Student: The binder covers a surface formed by a loop near the target's N-terminus and a neighboring helix, where nonpolar side chains lie among arginines and lysines. The target is the 16S rRNA methyltransferase RsmD from unclassified Pelagibacteraceae, and the design is a 64-residue minibinder.

Target sequence: MRVISGTLKGRVIPILKTHDYRPTLSRIREDVFNLIQHNNELNVNLAESTFGDLFCGTGSMGIEALSRGAQKVIFNDLSIQNLNTLKIFLKNIPNDNYEIHQTDIFKHSESLIENCNIIYVDPPYNYDFNLFKINILPKLSKKCLVIYESNQNISNENLVFSKNYKNKKILFFRNN

Starting design: SAPEAGRNILLNFIENFEEYGMTLDDAREYYRLYKDFFKDDPEMSAEVDRLVAKLMEKIREAEQ

Predicted complex (target, then binder):
């Protein structure tokens, strides 16, 4: 997997553990950022945004945001192995544009996410949308763009649209 | 630890370089990055030399 665009374009991103077909993961990342930057319905400016990669793994989504010029990227994951991989990857990148955290986002998240304008959410298999609604949504800023990865059909009043891939959906909705 | 994470990534590259589509230039980029990161850890710095040499050997063999 490679960074698709921006200042880090072409750098190989390690993929240590995946449950998904790797070409599908690259397509999702490309589509998500094309929509963020070019879709008028989303109406967000990445360059002026704090982007939260809340279950970041080795950081592919947050790395792409950083490469494409997000004002700030918040990386979060519980796996210290994933975070150490990310720290090595980002060694020579100015640290004013990102933060790396090891936080249980479902318990201790408000200060981490309250200033995010865009969040990407790929929670562990055992968490569902109801846990996200209860624990995360109330802490987000108004008008935060939420990009939620799910293997289930989800209905939400704030849904802008969704995209279907093999075995998963990517939901785009705005908080409020 | 950072040394353990770094070792695991380089081993993952050695095992999976074809799936990544890695070139010798990619391996050189990661060599520079890891040498800088582990410059104050002589044991890990030597391990980086060994593992990246192995990665580059595998890439050269596959390009023939």
């Amino acid at each position: 997997m490679r960074v698709i665009s921006g200042t880090l374009k072409g750098r190989v991103i390690p993929i240590l553990k995946t449950h998904d077909y790797r070409p599908t993961l690259s397509r999702i990342r490309e589509d998500v950022f094309n929509l963020i930057q070019h879709n008028n319905e989303l109406n967000v400016n990445l360059a002026e945004s704090t982007f939260g990669d809340l279950f970041c793994g080795t950081g592919s989504m947050g790395i792409e945001a950083l490469s494409r010029g997000a004002q700030k990227v918040i990386f979060n994951d519980l796996s210290i192995q994933n975070l150490n991989t990310l720290k090595i990857f980002l060694k020579n990148i100015p640290n004013d544009n990102y933060e790396i955290h090891q936080t249980d986002i479902f318990k201790h998240s408000e200060s981490l996410i309250e200033n995010c304008n865009i969040i990407y959410v790929d929670p562990p298999y055992n968490y569902d949308f109801n846990l996200f609604k209860i624990n995360i949504l109330p802490k987000l800023s108004k008008k935060c763009l939420v990009i939620y990865e799910s293997n289930q059909n989800i209905s939400n009043e704030n849904l802008v649209f969704s995209k279907n891939y093999k075995n998963k959906k990517i939901l785009f909705f705005r908080n409020n | 630890s950072a040394p353990e994470a770094g070792r695991n990534i380089l081993l993952n590259f050695i095992e999976n370089f074809e799936e990544y589509g890695m070139t010798l230039d990619d391996a050189r980029e990661y060599y520079r990055l890891y040498k800088d990161f582990f410059k104050d850890d002589p044991e890990m710095s030597a391990e980086v030399d060994r593992l990246v040499a192995k990665l580059m050997e595998k890439i050269r063999e596959a390009e023939q």

How do they meet?

Tutor: The binder's first two helices lie across the target's loop, around V12 and P14, and its helix, around N84 and I88. All structures here are computed, and every verdict on binding comes from a predicted score for the interface, not a measurement.

Student: The first mutant changes the binder's N to A at position 8 and E to D at position 19. How does it fare?

Tutor: It ranks better and becomes the running best. Both edits are in helix 1. Position 8 only grazes target Q81 before and after, while the shorter D19 loses a salt bridge to target R22. The backbone of binder S1 gains a hydrogen bond to target N84, but neither edit can be credited alone.

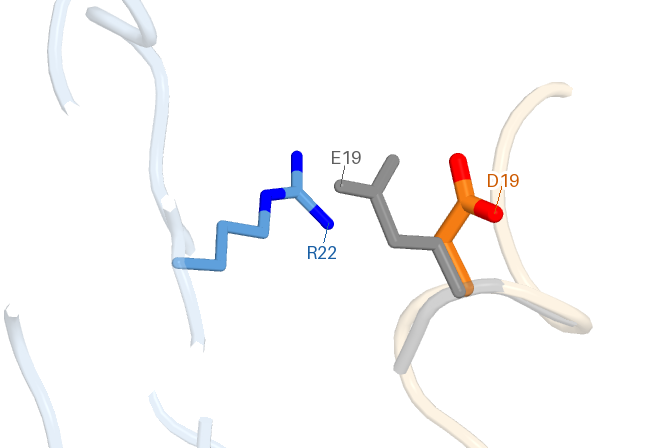
E to D at position 19 beside target R22, with the old side chain gray, the new one orange and the target blue. Throughout, dashed lines are the polar contacts of just the one model drawn; a bond that most other predictions lack is treated as absent in the text.

Student: What about N to S at position 12?

Tutor: Predicted binding is weaker. In helix 1, N12 rests against target L16. Serine trades that for a hydrogen bond to the backbone of target I15, which apparently does not repay the lost packing.

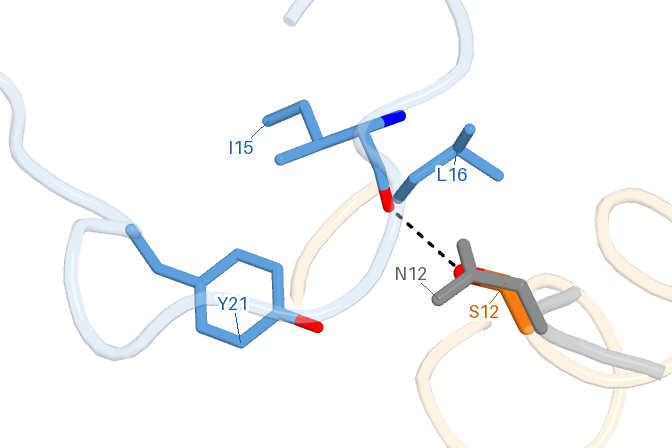
N to S at position 12, with target I15, L16 and Y21.

Student: And G to A at position 6 with I to R at position 9?

Tutor: That mutant ranks far worse, with no reliable placement on the target. In helix 1, G6 lies just within reach of target I88, and I9 nestles against target P14, L16 and T85. A charge may suit that largely nonpolar patch poorly, or the added methyl may crowd it.

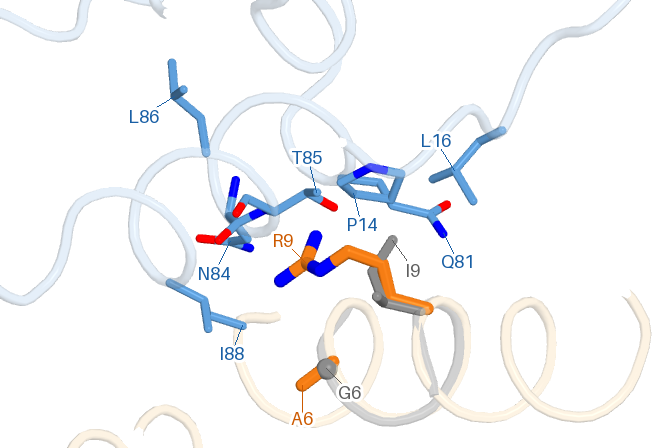
G to A at position 6 and I to R at position 9, laid onto the earlier pose, near target P14, L16, T85 and I88.

Student: What does F to E at position 37 do?

Tutor: It is computed to be highly unfavorable. From helix 2, F37 covers target I88 and K91, whereas glutamate leaves the binding position uncertain. This spot seems to need nonpolar surface more than a charge partner for lysine.

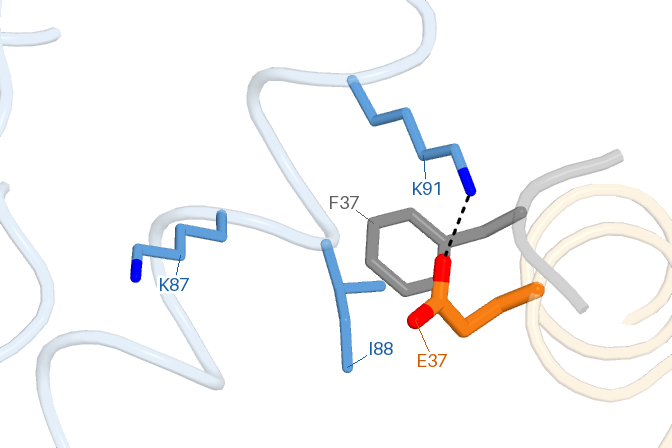
F to E at position 37, with target K87, I88 and K91.

Student: Suppose we change D to L at position 19 and D to S at position 36.

Tutor: The result is far inferior by the score. The binder shifts: position 19 brushes target R11 instead of R22, position 36 in helix 2 loses its light touch on target K91 and N92, and binder S1 loses its hydrogen bond. Removing two negative charges near a basic surface may contribute.

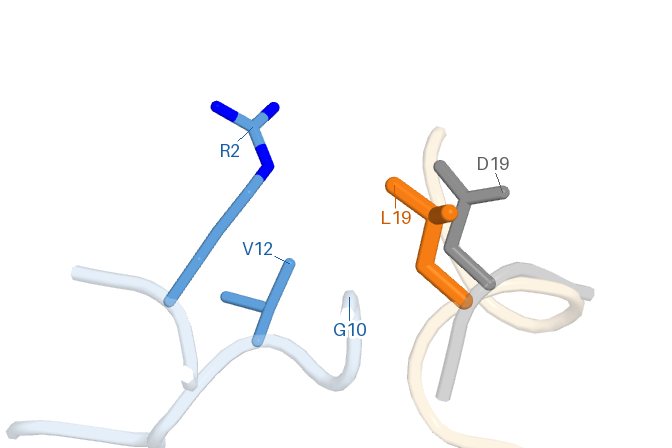
D to L at position 19, with the old binder laid onto the new pose, near target R2, G10 and V12.

Student: How about A to R at position 8 with Y to F at position 30?

Tutor: Predicted binding is much weaker, and no dependable pose emerges. Y30 in helix 2 lies against target V12 and hydrogen-bonds to its backbone, and phenylalanine lacks the hydroxyl for that bond. That is a plausible cause, though a bulky arginine near target Q81 could also matter.

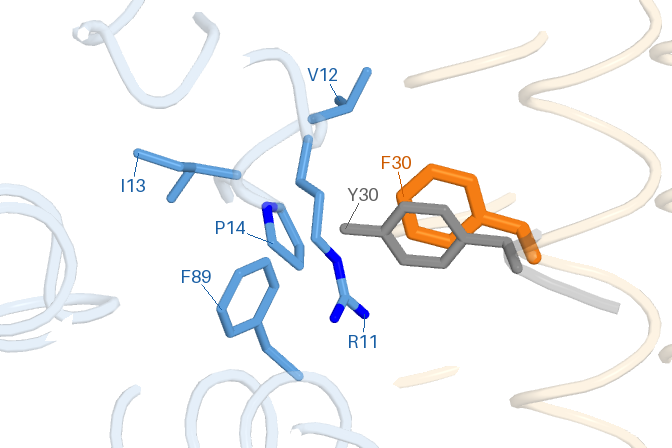
Y to F at position 30, with target R11, V12, I13, P14 and F89.

Student: And N to E at position 12?

Tutor: It ranks about the same, so N12 stays. Glutamate keeps the packing on target L16, and both it and binder D19 form salt bridges to target R22. Set beside serine, this suggests that reaching L16 matters more than adding charge pairs.

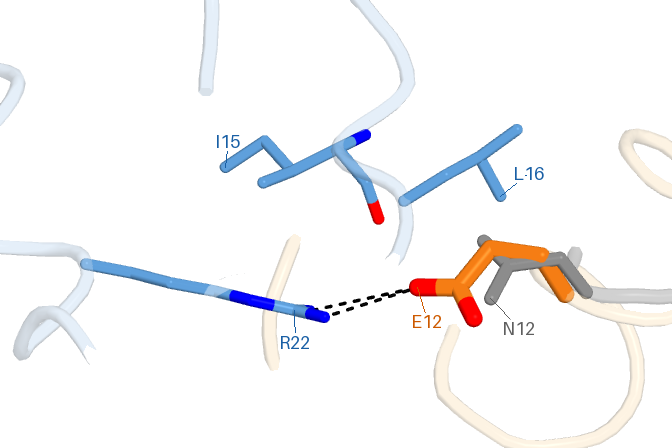
N to E at position 12, with target I15, L16 and R22.

Student: What happens with Y to W at position 20?

Tutor: The mutant ranks far worse. Y20 in helix 1 fits against target V12 and P14 and hydrogen-bonds to the backbone of target I15. Tryptophan gives no trustworthy arrangement, probably because its larger ring, with no hydroxyl, cannot reproduce that fit.

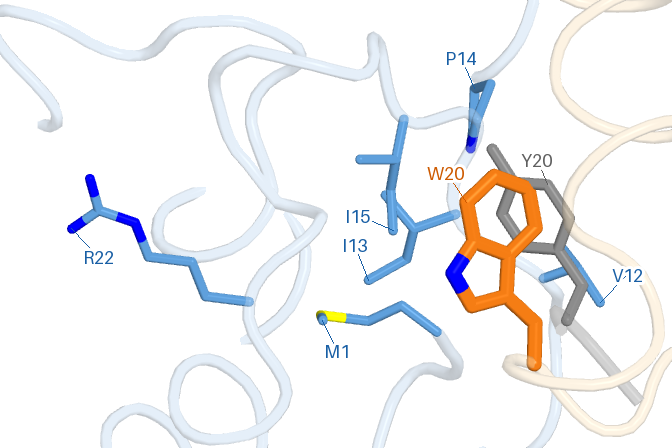
Y to W at position 20, with target M1, V12, P14, I15 and R22.

Student: Next is E to K at position 4 with L to I at position 33.

Tutor: Predicted binding is essentially unchanged, and neither edit is kept. Position 4 in helix 1 makes no lasting target contact with either charge. In helix 2, L33 skims target I88, F89, K91 and N92, while isoleucine settles onto I88 without evident benefit.

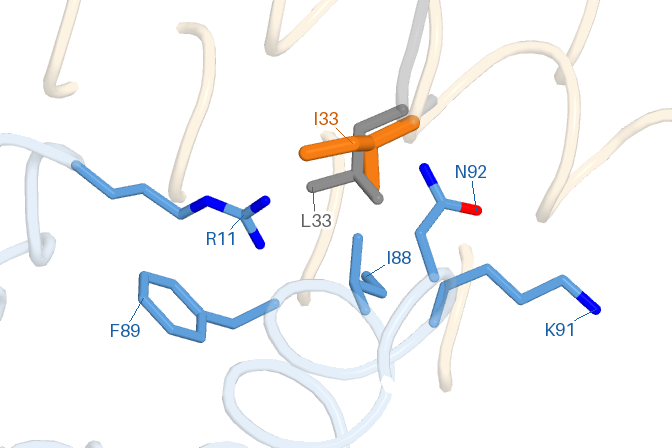
L to I at position 33, with target I88, F89, K91 and N92.

Student: What about A to F at position 2?

Tutor: This mutant is superior by the score and becomes the running best. At the start of helix 1, alanine hardly reaches target N84 and I88. Phenylalanine lies against both and against target K87, so the gain probably comes from covering more of the target's helix.

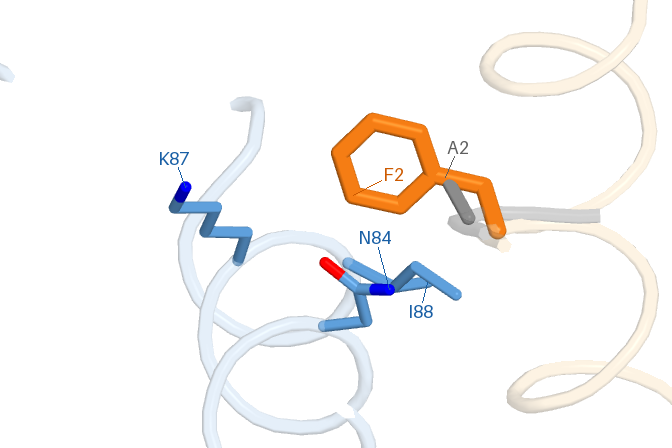
A to F at position 2, with target N84, K87 and I88.

Student: And Y to L at position 34?

Tutor: It is computed to be favorable and joins the running best. In helix 2, leucine touches target I88 less than tyrosine does, and binder F38 loses its packing there. Meanwhile binder I9 exchanges target L16 for I88, and binder A8 picks up L16. The smaller side chain may let helix 1 settle differently.

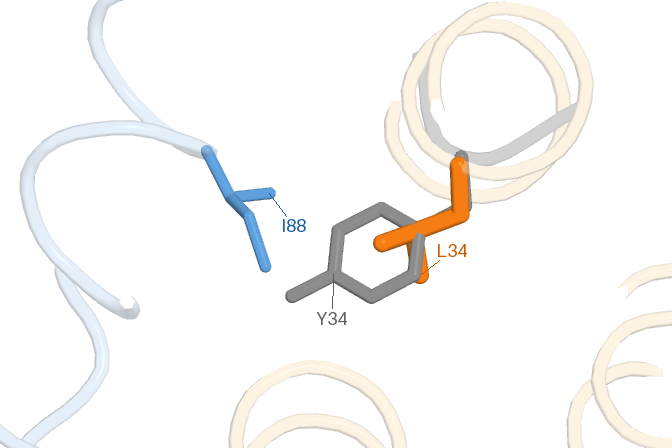
Y to L at position 34, with target I88.

Student: What of F to V at position 2 with D to V at position 26?

Tutor: Predicted binding is far weaker. Binder V2 keeps target N84 and I88 but loses K87. In helix 2, V26 still meets target V12 but cannot form aspartate's salt bridge to target R2, and the bridge from binder E29 to target R11 also goes. Lost coverage and lost charge pairing could both contribute.

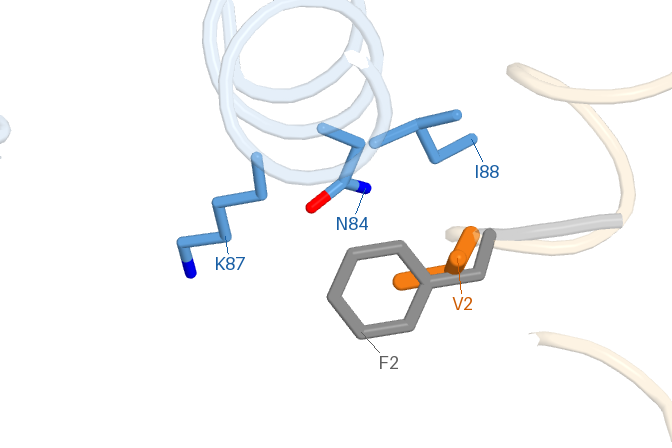
F to V at position 2, with target N84, K87 and I88.

Student: How does F to M at position 13 do?

Tutor: It ranks worse. F13 in helix 1 spans target V12 and P14, while methionine holds only V12, and binder A8 comes off target L16. A flat aromatic ring likely suits the proline better than a flexible chain does.

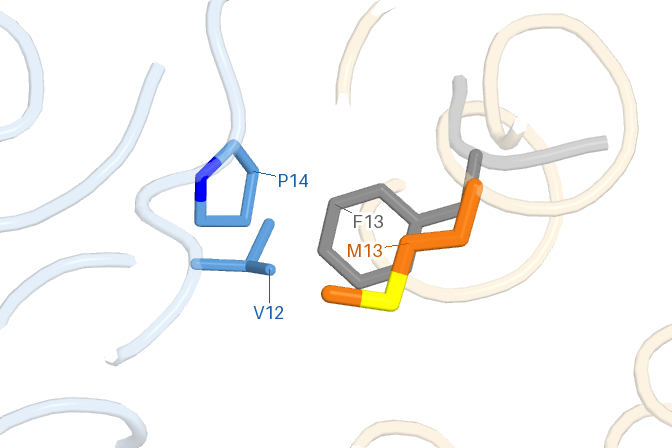
F to M at position 13, with target V12 and P14.

Student: And E to Q at position 29?

Tutor: The two designs are about level by the score, so E29 remains. Its salt bridge from helix 2 to target R11 gives way to a glancing contact, suggesting that this pair contributes little.

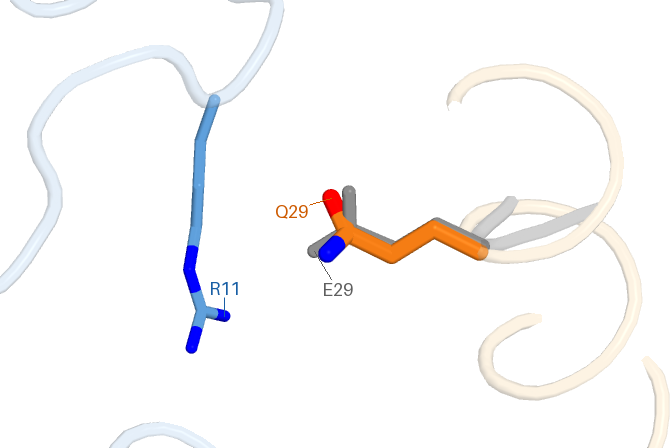
E to Q at position 29, with target R11.

Student: Consider D to W at position 36 with F to A at position 37.

Tutor: That pair is inferior by the score. Tryptophan turns a faint contact with target K91 and N92 into packing, but alanine gives up target I88 and scarcely reaches K91. Binder F2 and A8 also lose packing. The new ring apparently cannot replace the old one, though the edits are not separated.

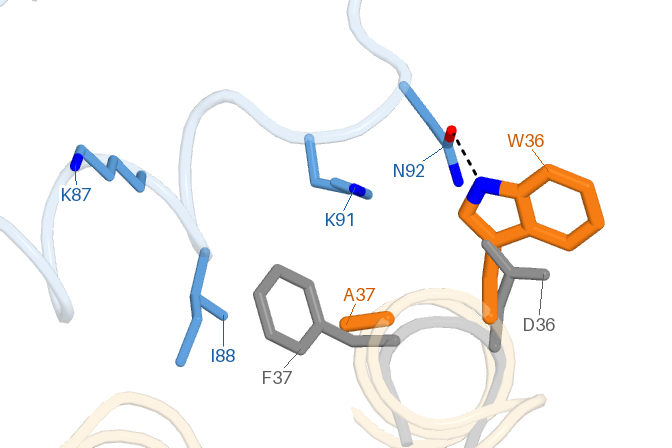
D to W at position 36 and F to A at position 37, with target K87, I88, K91 and N92.

Student: What about D to E at position 19, restoring the starting residue?

Tutor: It is computed to be about neutral, and D19 stays. The salt bridge to target R22 returns with no clear benefit. This hints that the first mutant's gain owes more to position 8, although the surrounding design now differs.

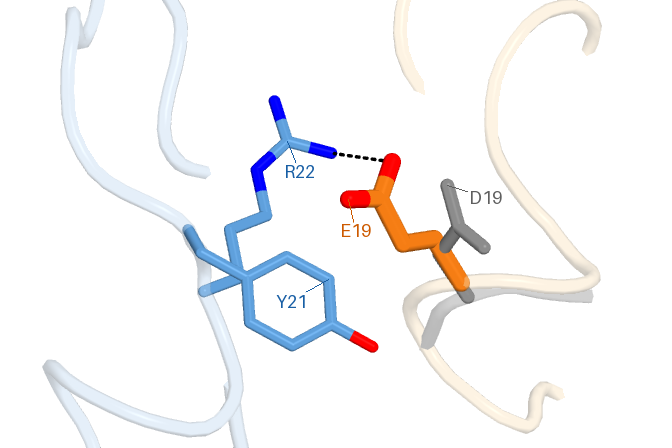
D to E at position 19, with target Y21 and R22.

Student: And A to Q at position 8 with E to G at position 29?

Tutor: It ranks about the same and is not adopted. Glutamine only brushes target L16 and Q81, where alanine sits against L16, and glycine drops the salt bridge to target R11. Both positions appear fairly tolerant, unless the effects cancel.

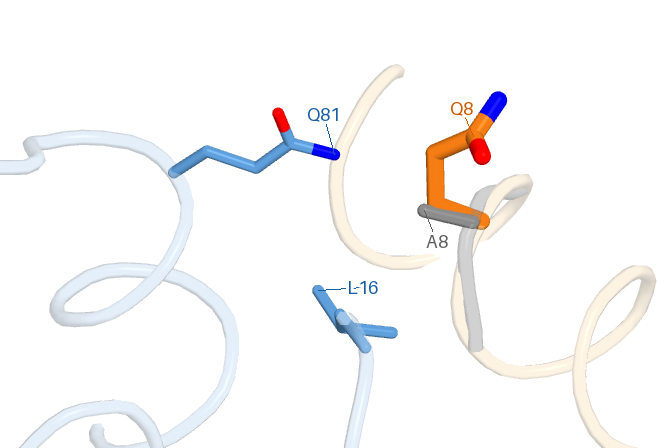
A to Q at position 8, with target L16 and Q81.

Student: Which design is best overall?

Tutor: The one carrying A to F at position 2, N to A at position 8, E to D at position 19 and Y to L at position 34. It ranks far better than the start, and its interface is predicted with confidence.

Final design: SFPEAGRAILLNFIENFEDYGMTLDDAREYYRLLKDFFKDDPEMSAEVDRLVAKLMEKIREAEQ

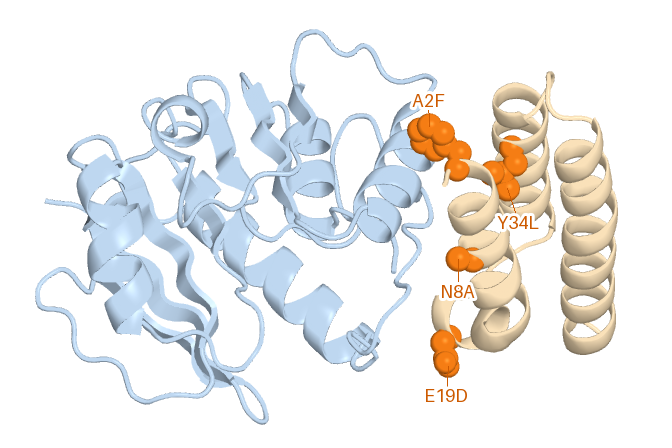
The final complex, with the target pale blue, the binder pale orange and side chains that differ from the start as orange spheres.

Student: So what does this target want from a binder?

Tutor: The predictions favor nonpolar cover around target I88, from binder F2, I9 and F37, with leucine preferred to tyrosine at position 34. Along the target's loop they favor binder F13 over V12 and P14, and tyrosines at positions 20 and 30 that both pack and hydrogen-bond to the backbone. Position 12 does best with a side chain long enough to reach target L16, and binder D26 pairs with target R2. The evidence for I9, Y30 and D26 comes from paired edits, so it is less certain.

Salt bridges to target R11 and R22 appear optional. The predictions argue against making F37 charged or small, swapping Y20 for tryptophan, giving up the ring at position 13, or removing the acids at positions 19 and 36 together.